# Mutations at the interface of a minibinder and UPF0250 protein DZC52_05760

The target was UPF0250 protein DZC52_05760 from Pseudomonadota.

Target sequence: MTGPTEVPLEFPCQWPVKAMVEAGEDSLREVLGVIARHAELPDESDVKIRPSRHGRYESITVVVEAQSRRHLEIIYTEIRALDAVKMTL

Starting binder sequence: NSKEKEERRGMLEDDYYKLVEKIDWLAEQLDEELEEDIDDMTAKQLLKLLREYLRRIVAMGGIGDHKSQAKKIMKEFEDMIKRGIKELAQ

Nothing was measured in a laboratory; every structure and every effect on binding was a computational prediction.

## The target loop and neighboring strands

The first mutant combined binder mutations Lys18 to Thr, Glu21 to Leu and Ile63 to Met. Lys18 had grazed target Arg56 and Tyr57, Glu21 had hydrogen-bonded to Ser52 and the His54 backbone in a target loop, and Ile63 had nestled among target residues including Trp15, Leu72 and Tyr76. With these mutations made, the binder was predicted to bind far worse than the starting design. No reliable pose emerged. Leucine cannot supply the side-chain hydrogen bonds of Glu21, a plausible cause that was not isolated.

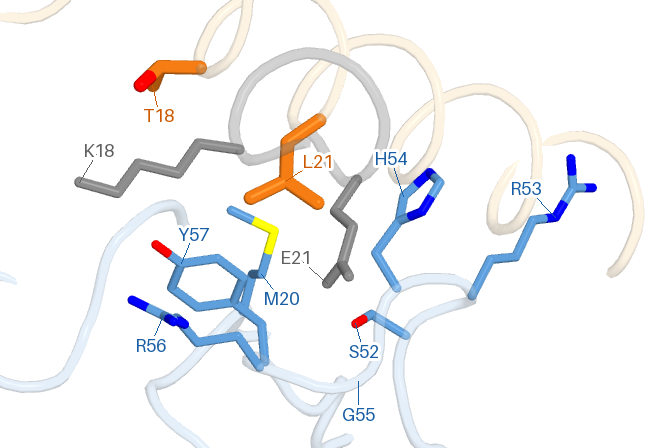
Binder Glu21 to Leu and Lys18 to Thr, with old side chains in gray, new ones in orange, and target Met20 and Ser52 through Tyr57 in blue. The close-ups each come from a single predicted structure, whose polar contacts are dashed; a bond that most other predictions lack is treated as absent in the text.

Binder Gln69, which lay against target Met87 and hydrogen-bonded to the Thr88 backbone, was mutated to Arg. Modeling suggested that this greatly loosened binding relative to the starting design. The binder could not be placed with confidence; the longer, positive side chain may have fitted poorly near target Arg80.

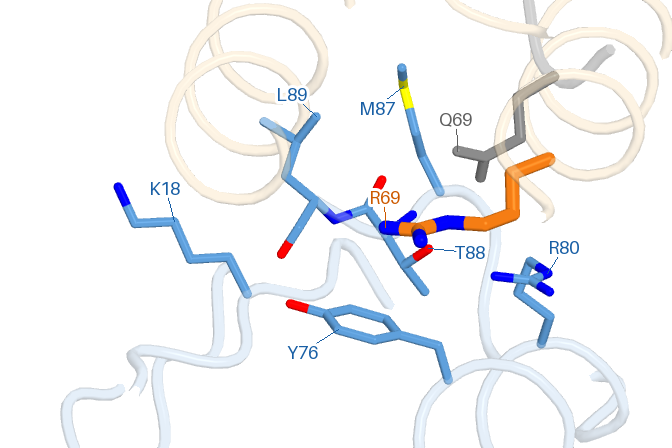
Binder Gln69 to Arg, overlaid on the earlier pose, near target Arg80, Met87 and Thr88.

Lys22 to Asp replaced a binder side chain resting on target Met20. So altered, the binder was expected to bind much less readily. Its position was uncertain, but a short carboxylate would probably be a poor neighbor for the nonpolar methionine.

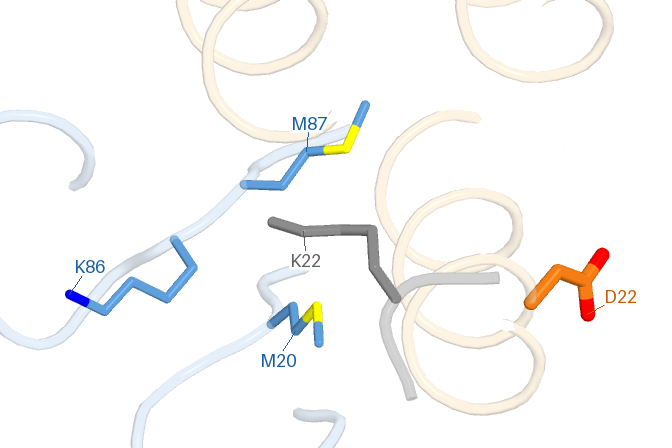
Binder Lys22 to Asp, overlaid on the earlier pose, near target Met20, Lys86 and Met87.

The next mutant carried Ile57 to Val, Met60 to His and His66 to Tyr. Binder Ile57 and His66 had both contacted target Leu89, while Met60 had brushed target Thr5. Relative to the best design so far, predicted affinity was neither clearly raised nor lowered. Val57 and Tyr66 still met Leu89, and His60 brushed target Glu6, suggesting that this patch accepted some variation in size.

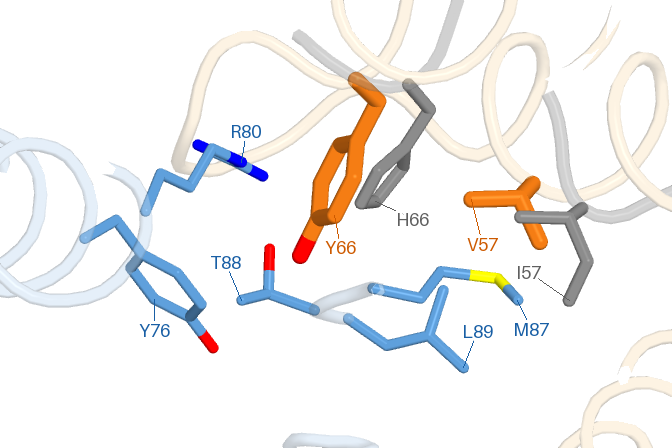
Binder His66 to Tyr and Ile57 to Val near target Tyr76, Met87 and Leu89.

Asp14 to Leu, Gln29 to Met and Asp39 to Leu were made together. Binder Asp14 had formed a salt bridge with target Arg56, Gln29 had contacted target Leu89, and Asp39 had just reached target His54. When these mutations were modeled, the complex was destabilized. Neither leucine kept a steady contact, whereas Met29 spread across target strand residues 18–20 and 87–89. The pose shifted, and binder Tyr17 and Glu21 lost contacts with His54. Added strand packing apparently did not repay a weaker hold on the loop.

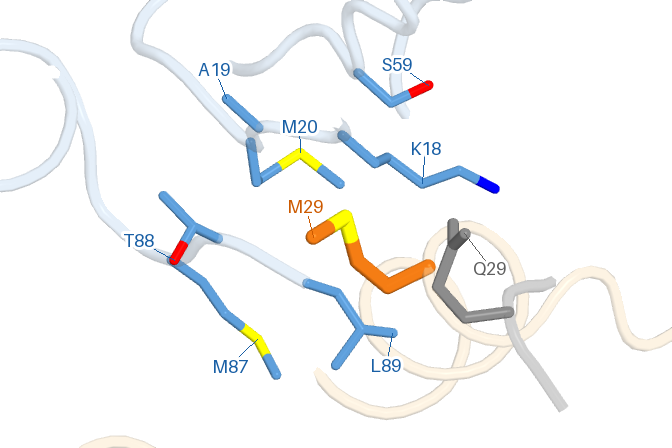
Binder Gln29 to Met near target Lys18 through Met20 and Met87 through Leu89.

Another mutant joined Leu26 to Gly, Ile38 to Lys and Gln69 to Met. Binder Leu26 and Gln69 had both leaned on target Met87, and Ile38 had skimmed target Arg53. The prediction: a far worse binder. No dependable pose was found. Glycine removes a nonpolar side chain and tends to weaken helices, making position 26 a reasonable but unproven suspect.

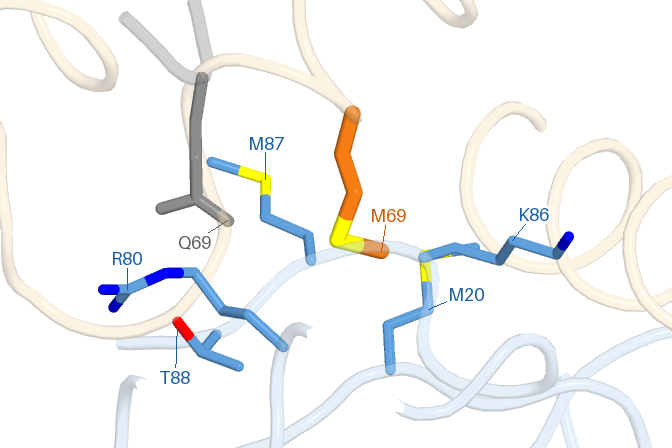
Binder Gln69 to Met, overlaid on the earlier pose, near target Arg80, Met87 and Thr88.

## The target helix and binder position 63

Lys22 to Arg, Ile63 to Leu and Gln69 to Met changed the binder's contacts with target Met20, the Trp15 and helix patch, and Met87 and Thr88, respectively. With all three made, the binder was predicted to bind about equally well. Arg22 kept Met20; Leu63 kept target Trp15, Arg69 and Leu72 but covered less of the patch; Met69 kept Met87 without the Thr88 hydrogen bond. New bonds from binder Asp39 to target Arg53 and His54 may have offset the losses.

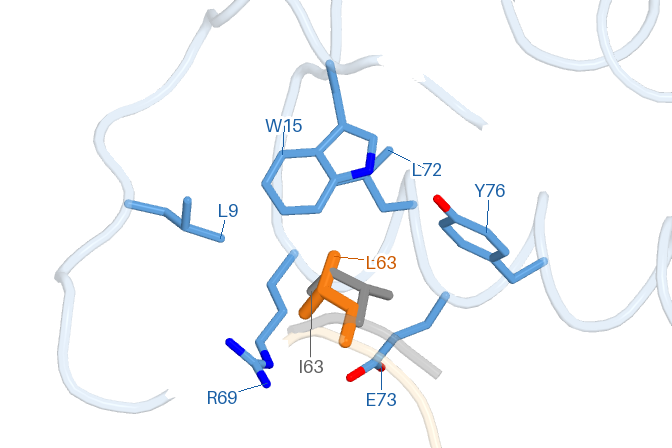
Binder Ile63 to Leu among target Trp15, Arg69, Leu72 and Tyr76.

Glu21 to Val, Ile38 to Met and Ile63 to Arg followed. These binder positions had bonded to the target loop, skimmed its Arg53 and occupied the helix patch, respectively. Modeling suggested much looser binding than for the starting design, still the best so far. No trustworthy pose remained. Lost hydrogen bonding at 21 or a charge in the largely nonpolar patch at 63 could each have contributed.

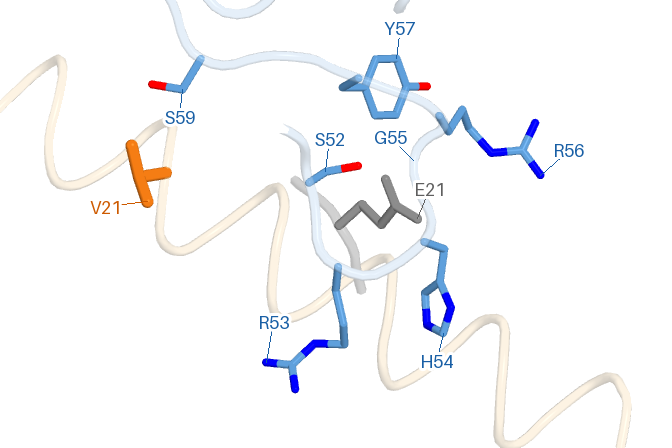
Binder Glu21 to Val, overlaid on the earlier pose, near target Ser52 through Tyr57.

## The binder's second helix

Binder Trp25, which covered target Ala19, Met20, Met87 and Leu89 and hydrogen-bonded to Ser59, was mutated to Phe. The binder was now expected to bind more readily, and the mutation was carried forward. Phe25 gave up the hydrogen bond but reached target Lys18, while binder Asp24 switched its salt bridge from target Arg53 to Arg50. The smaller ring may have let the helix settle more favorably in this background.

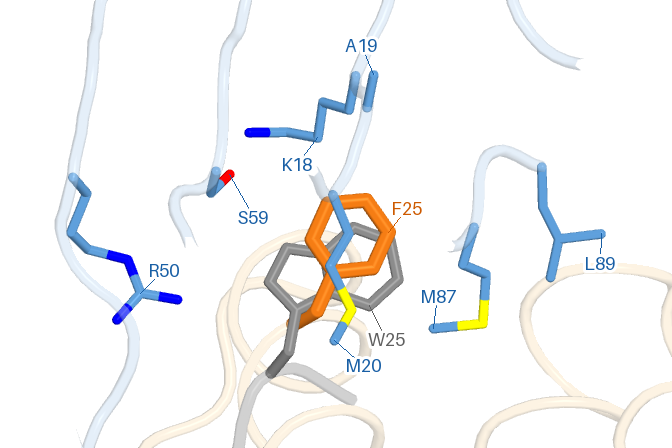
Binder Trp25 to Phe near target Lys18, Met20, Ser59 and Met87.

Glu21 to Asp shortened the binder side chain bonded to target Ser52 and the Arg53 and His54 backbone. Relative to the best design so far, computed affinity was raised, and Asp21 was kept. It retained the Ser52 bond and engaged the backbone of target His54, Gly55 and Arg56, while binder Lys18 settled against Arg56 and Tyr57. The shorter carboxylate probably fitted the loop's backbone amides more closely.

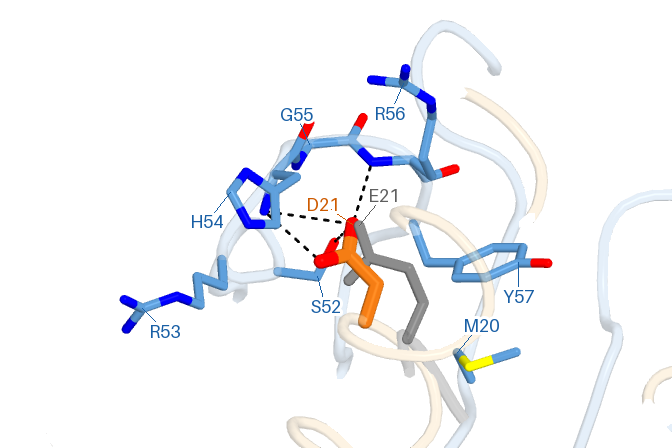
Binder Glu21 to Asp beside target Ser52, His54, Gly55 and Arg56.

Binder Phe25, then lying across target strand residues including Met20, Ser59 and Met87, was returned to Trp. When this was modeled, the complex was strongly destabilized. No convincing pose was available to explain why. Because Trp25 had been accommodated alongside Glu21, the preferred ring size seemingly depended on neighboring residues.

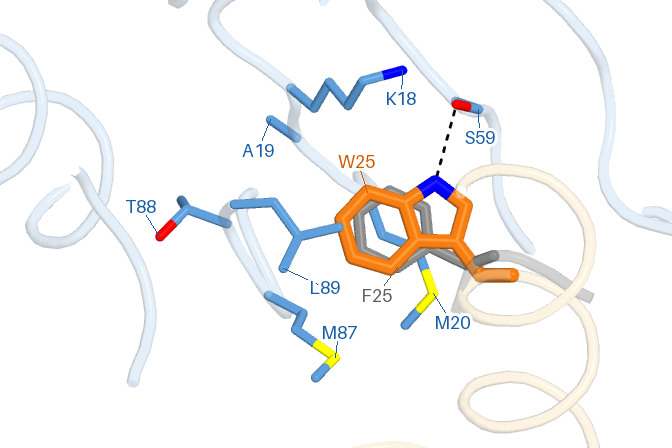
Binder Phe25 to Trp near target Met20, Ser59, Met87 and Leu89.

Tyr17 to Glu replaced a binder ring resting on target His54 and Arg56. The prediction: essentially no change in binding. Glu17 kept both contacts and added a salt bridge to Arg56, perhaps only balancing the loss of the ring. Tyr17 was retained.

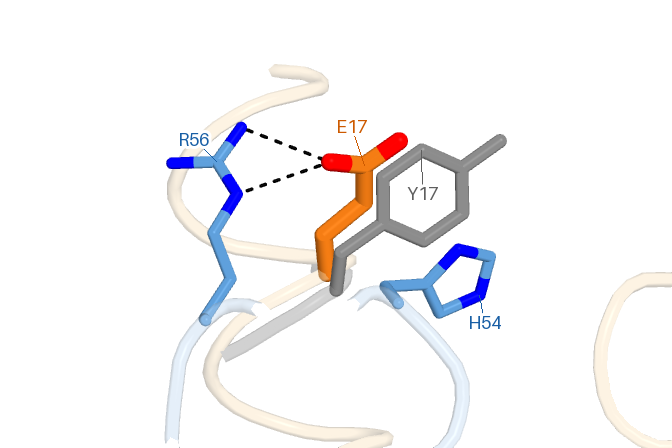
Binder Tyr17 to Glu beside target His54 and Arg56.

## The binder loop and adjoining helix

Binder Asp39, by then salt-bridged to target Arg53 and hydrogen-bonded to His54, was mutated to Glu. With this change, the binder was predicted to bind worse. Glu39 held only His54, binder Asp24 moved its salt bridge from target Arg50 to Arg53, and Phe25 lost target Ala19. The extra length may have unsettled the surrounding contacts in this background.

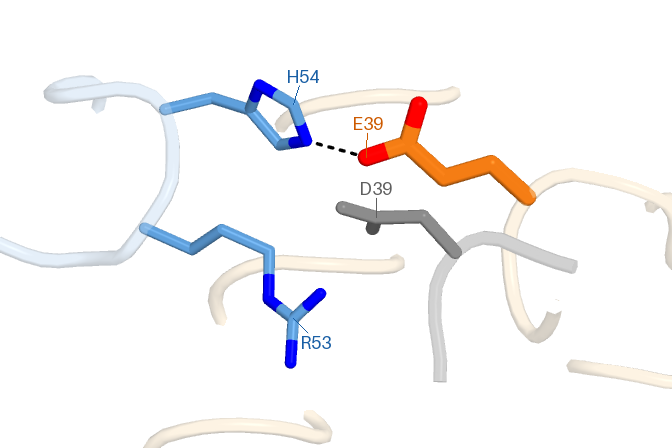
Binder Asp39 to Glu beside target Arg53 and His54.

Lys22 to Ile, Phe25 to Trp and Asp39 to Glu were then combined. The old binder residues had touched target Met20, the strand surface, and Arg53 and His54, respectively. The modeled complex suggested tighter binding than for the best design so far, and all three were carried forward. Ile22 lay on Met20, Trp25 hydrogen-bonded to target Ser59, and Glu39 held both Arg53 and His54. Trp25 and Glu39 had each been unfavorable alone, so the effects were not additive. Nonpolar Ile22 may have helped seat the larger ring, although it was never tested by itself.

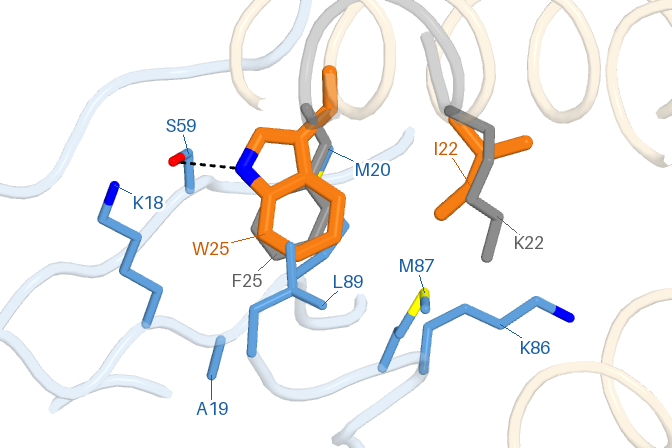
Binder Phe25 to Trp and Lys22 to Ile near target Met20, Ser59 and Met87.

Glu32 to Ile altered a binder loop residue with no consistent target contact. The binder was expected to bind about as before, and the mutation was not kept. Ile32 also found no steady partner, which probably explained the indifference.

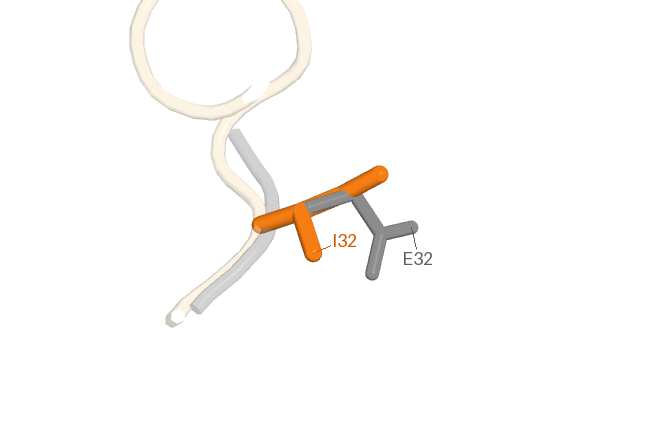
Binder Glu32 to Ile, with no target residue close enough to draw.

Glu39 to Asn removed the charge from the binder residue bridging target Arg53 and His54. Relative to the best design so far, predicted affinity was neither appreciably raised nor lowered, and Glu39 stayed. Asn39 kept the His54 hydrogen bond without the salt bridge, which therefore seemed dispensable here.

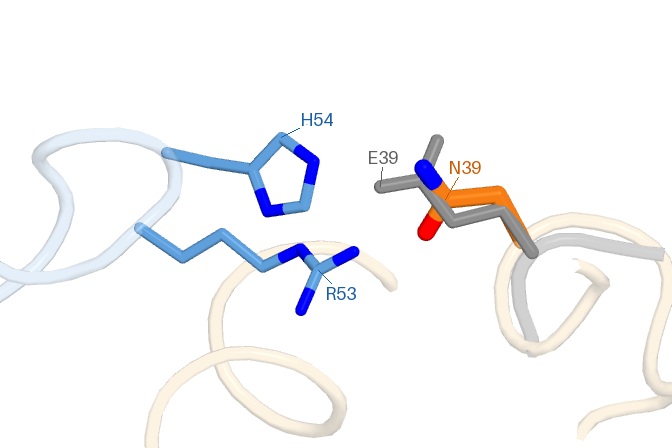
Binder Glu39 to Asn beside target Arg53 and His54.

## The whole interface

The best design overall differed from the start by Glu21 to Asp, Lys22 to Ile and Asp39 to Glu, with position 25 back at Trp. It was predicted to bind far better than the starting design, through a confidently modeled interface.

Final binder sequence: NSKEKEERRGMLEDDYYKLVDIIDWLAEQLDEELEEDIEDMTAKQLLKLLREYLRRIVAMGGIGDHKSQAKKIMKEFEDMIKRGIKELAQ

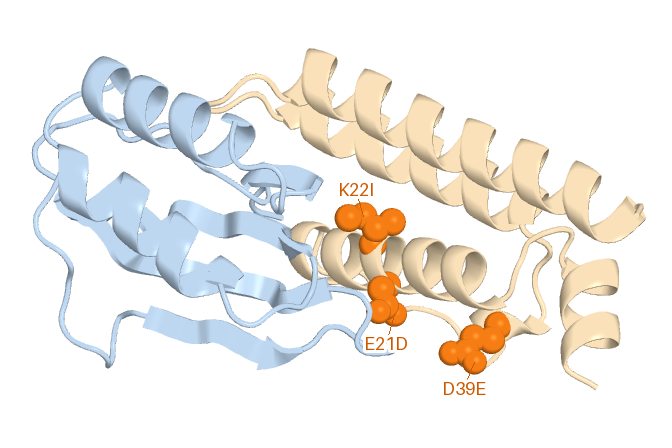
The final complex, with the target in pale blue, the binder in pale orange and side chains that differ from the start as orange spheres.

The predictions favored a binder that paired a polar hold on the target's Ser52–Arg56 loop with nonpolar coverage of its strands. At the loop, the clearest preference was a short carboxylate at binder position 21. Acidic binder residues 14, 24, 28 and 39 met target Arg50, Arg53 and Arg56, although not every salt bridge improved predicted binding.

On the strands, the favored binder placed Ile22 on target Met20, an aromatic ring at 25 whose best size depended on its neighbors, and Leu26 on target Met87. Binder positions 57 and 66 covered target Leu89 with some latitude, Ile or Leu at 63 suited the helix patch, and uncharged Gln or Met was acceptable at 69.

The predictions disfavored Asp at binder position 22 and Arg at 69. Less certainly, since they appeared only in combinations, nonpolar residues at 14 or 21, Gly at 26 and Arg at 63 were also best avoided. Positions 21, 22, 25 and 39 were best judged together, because single mutations did not foretell their combined effect.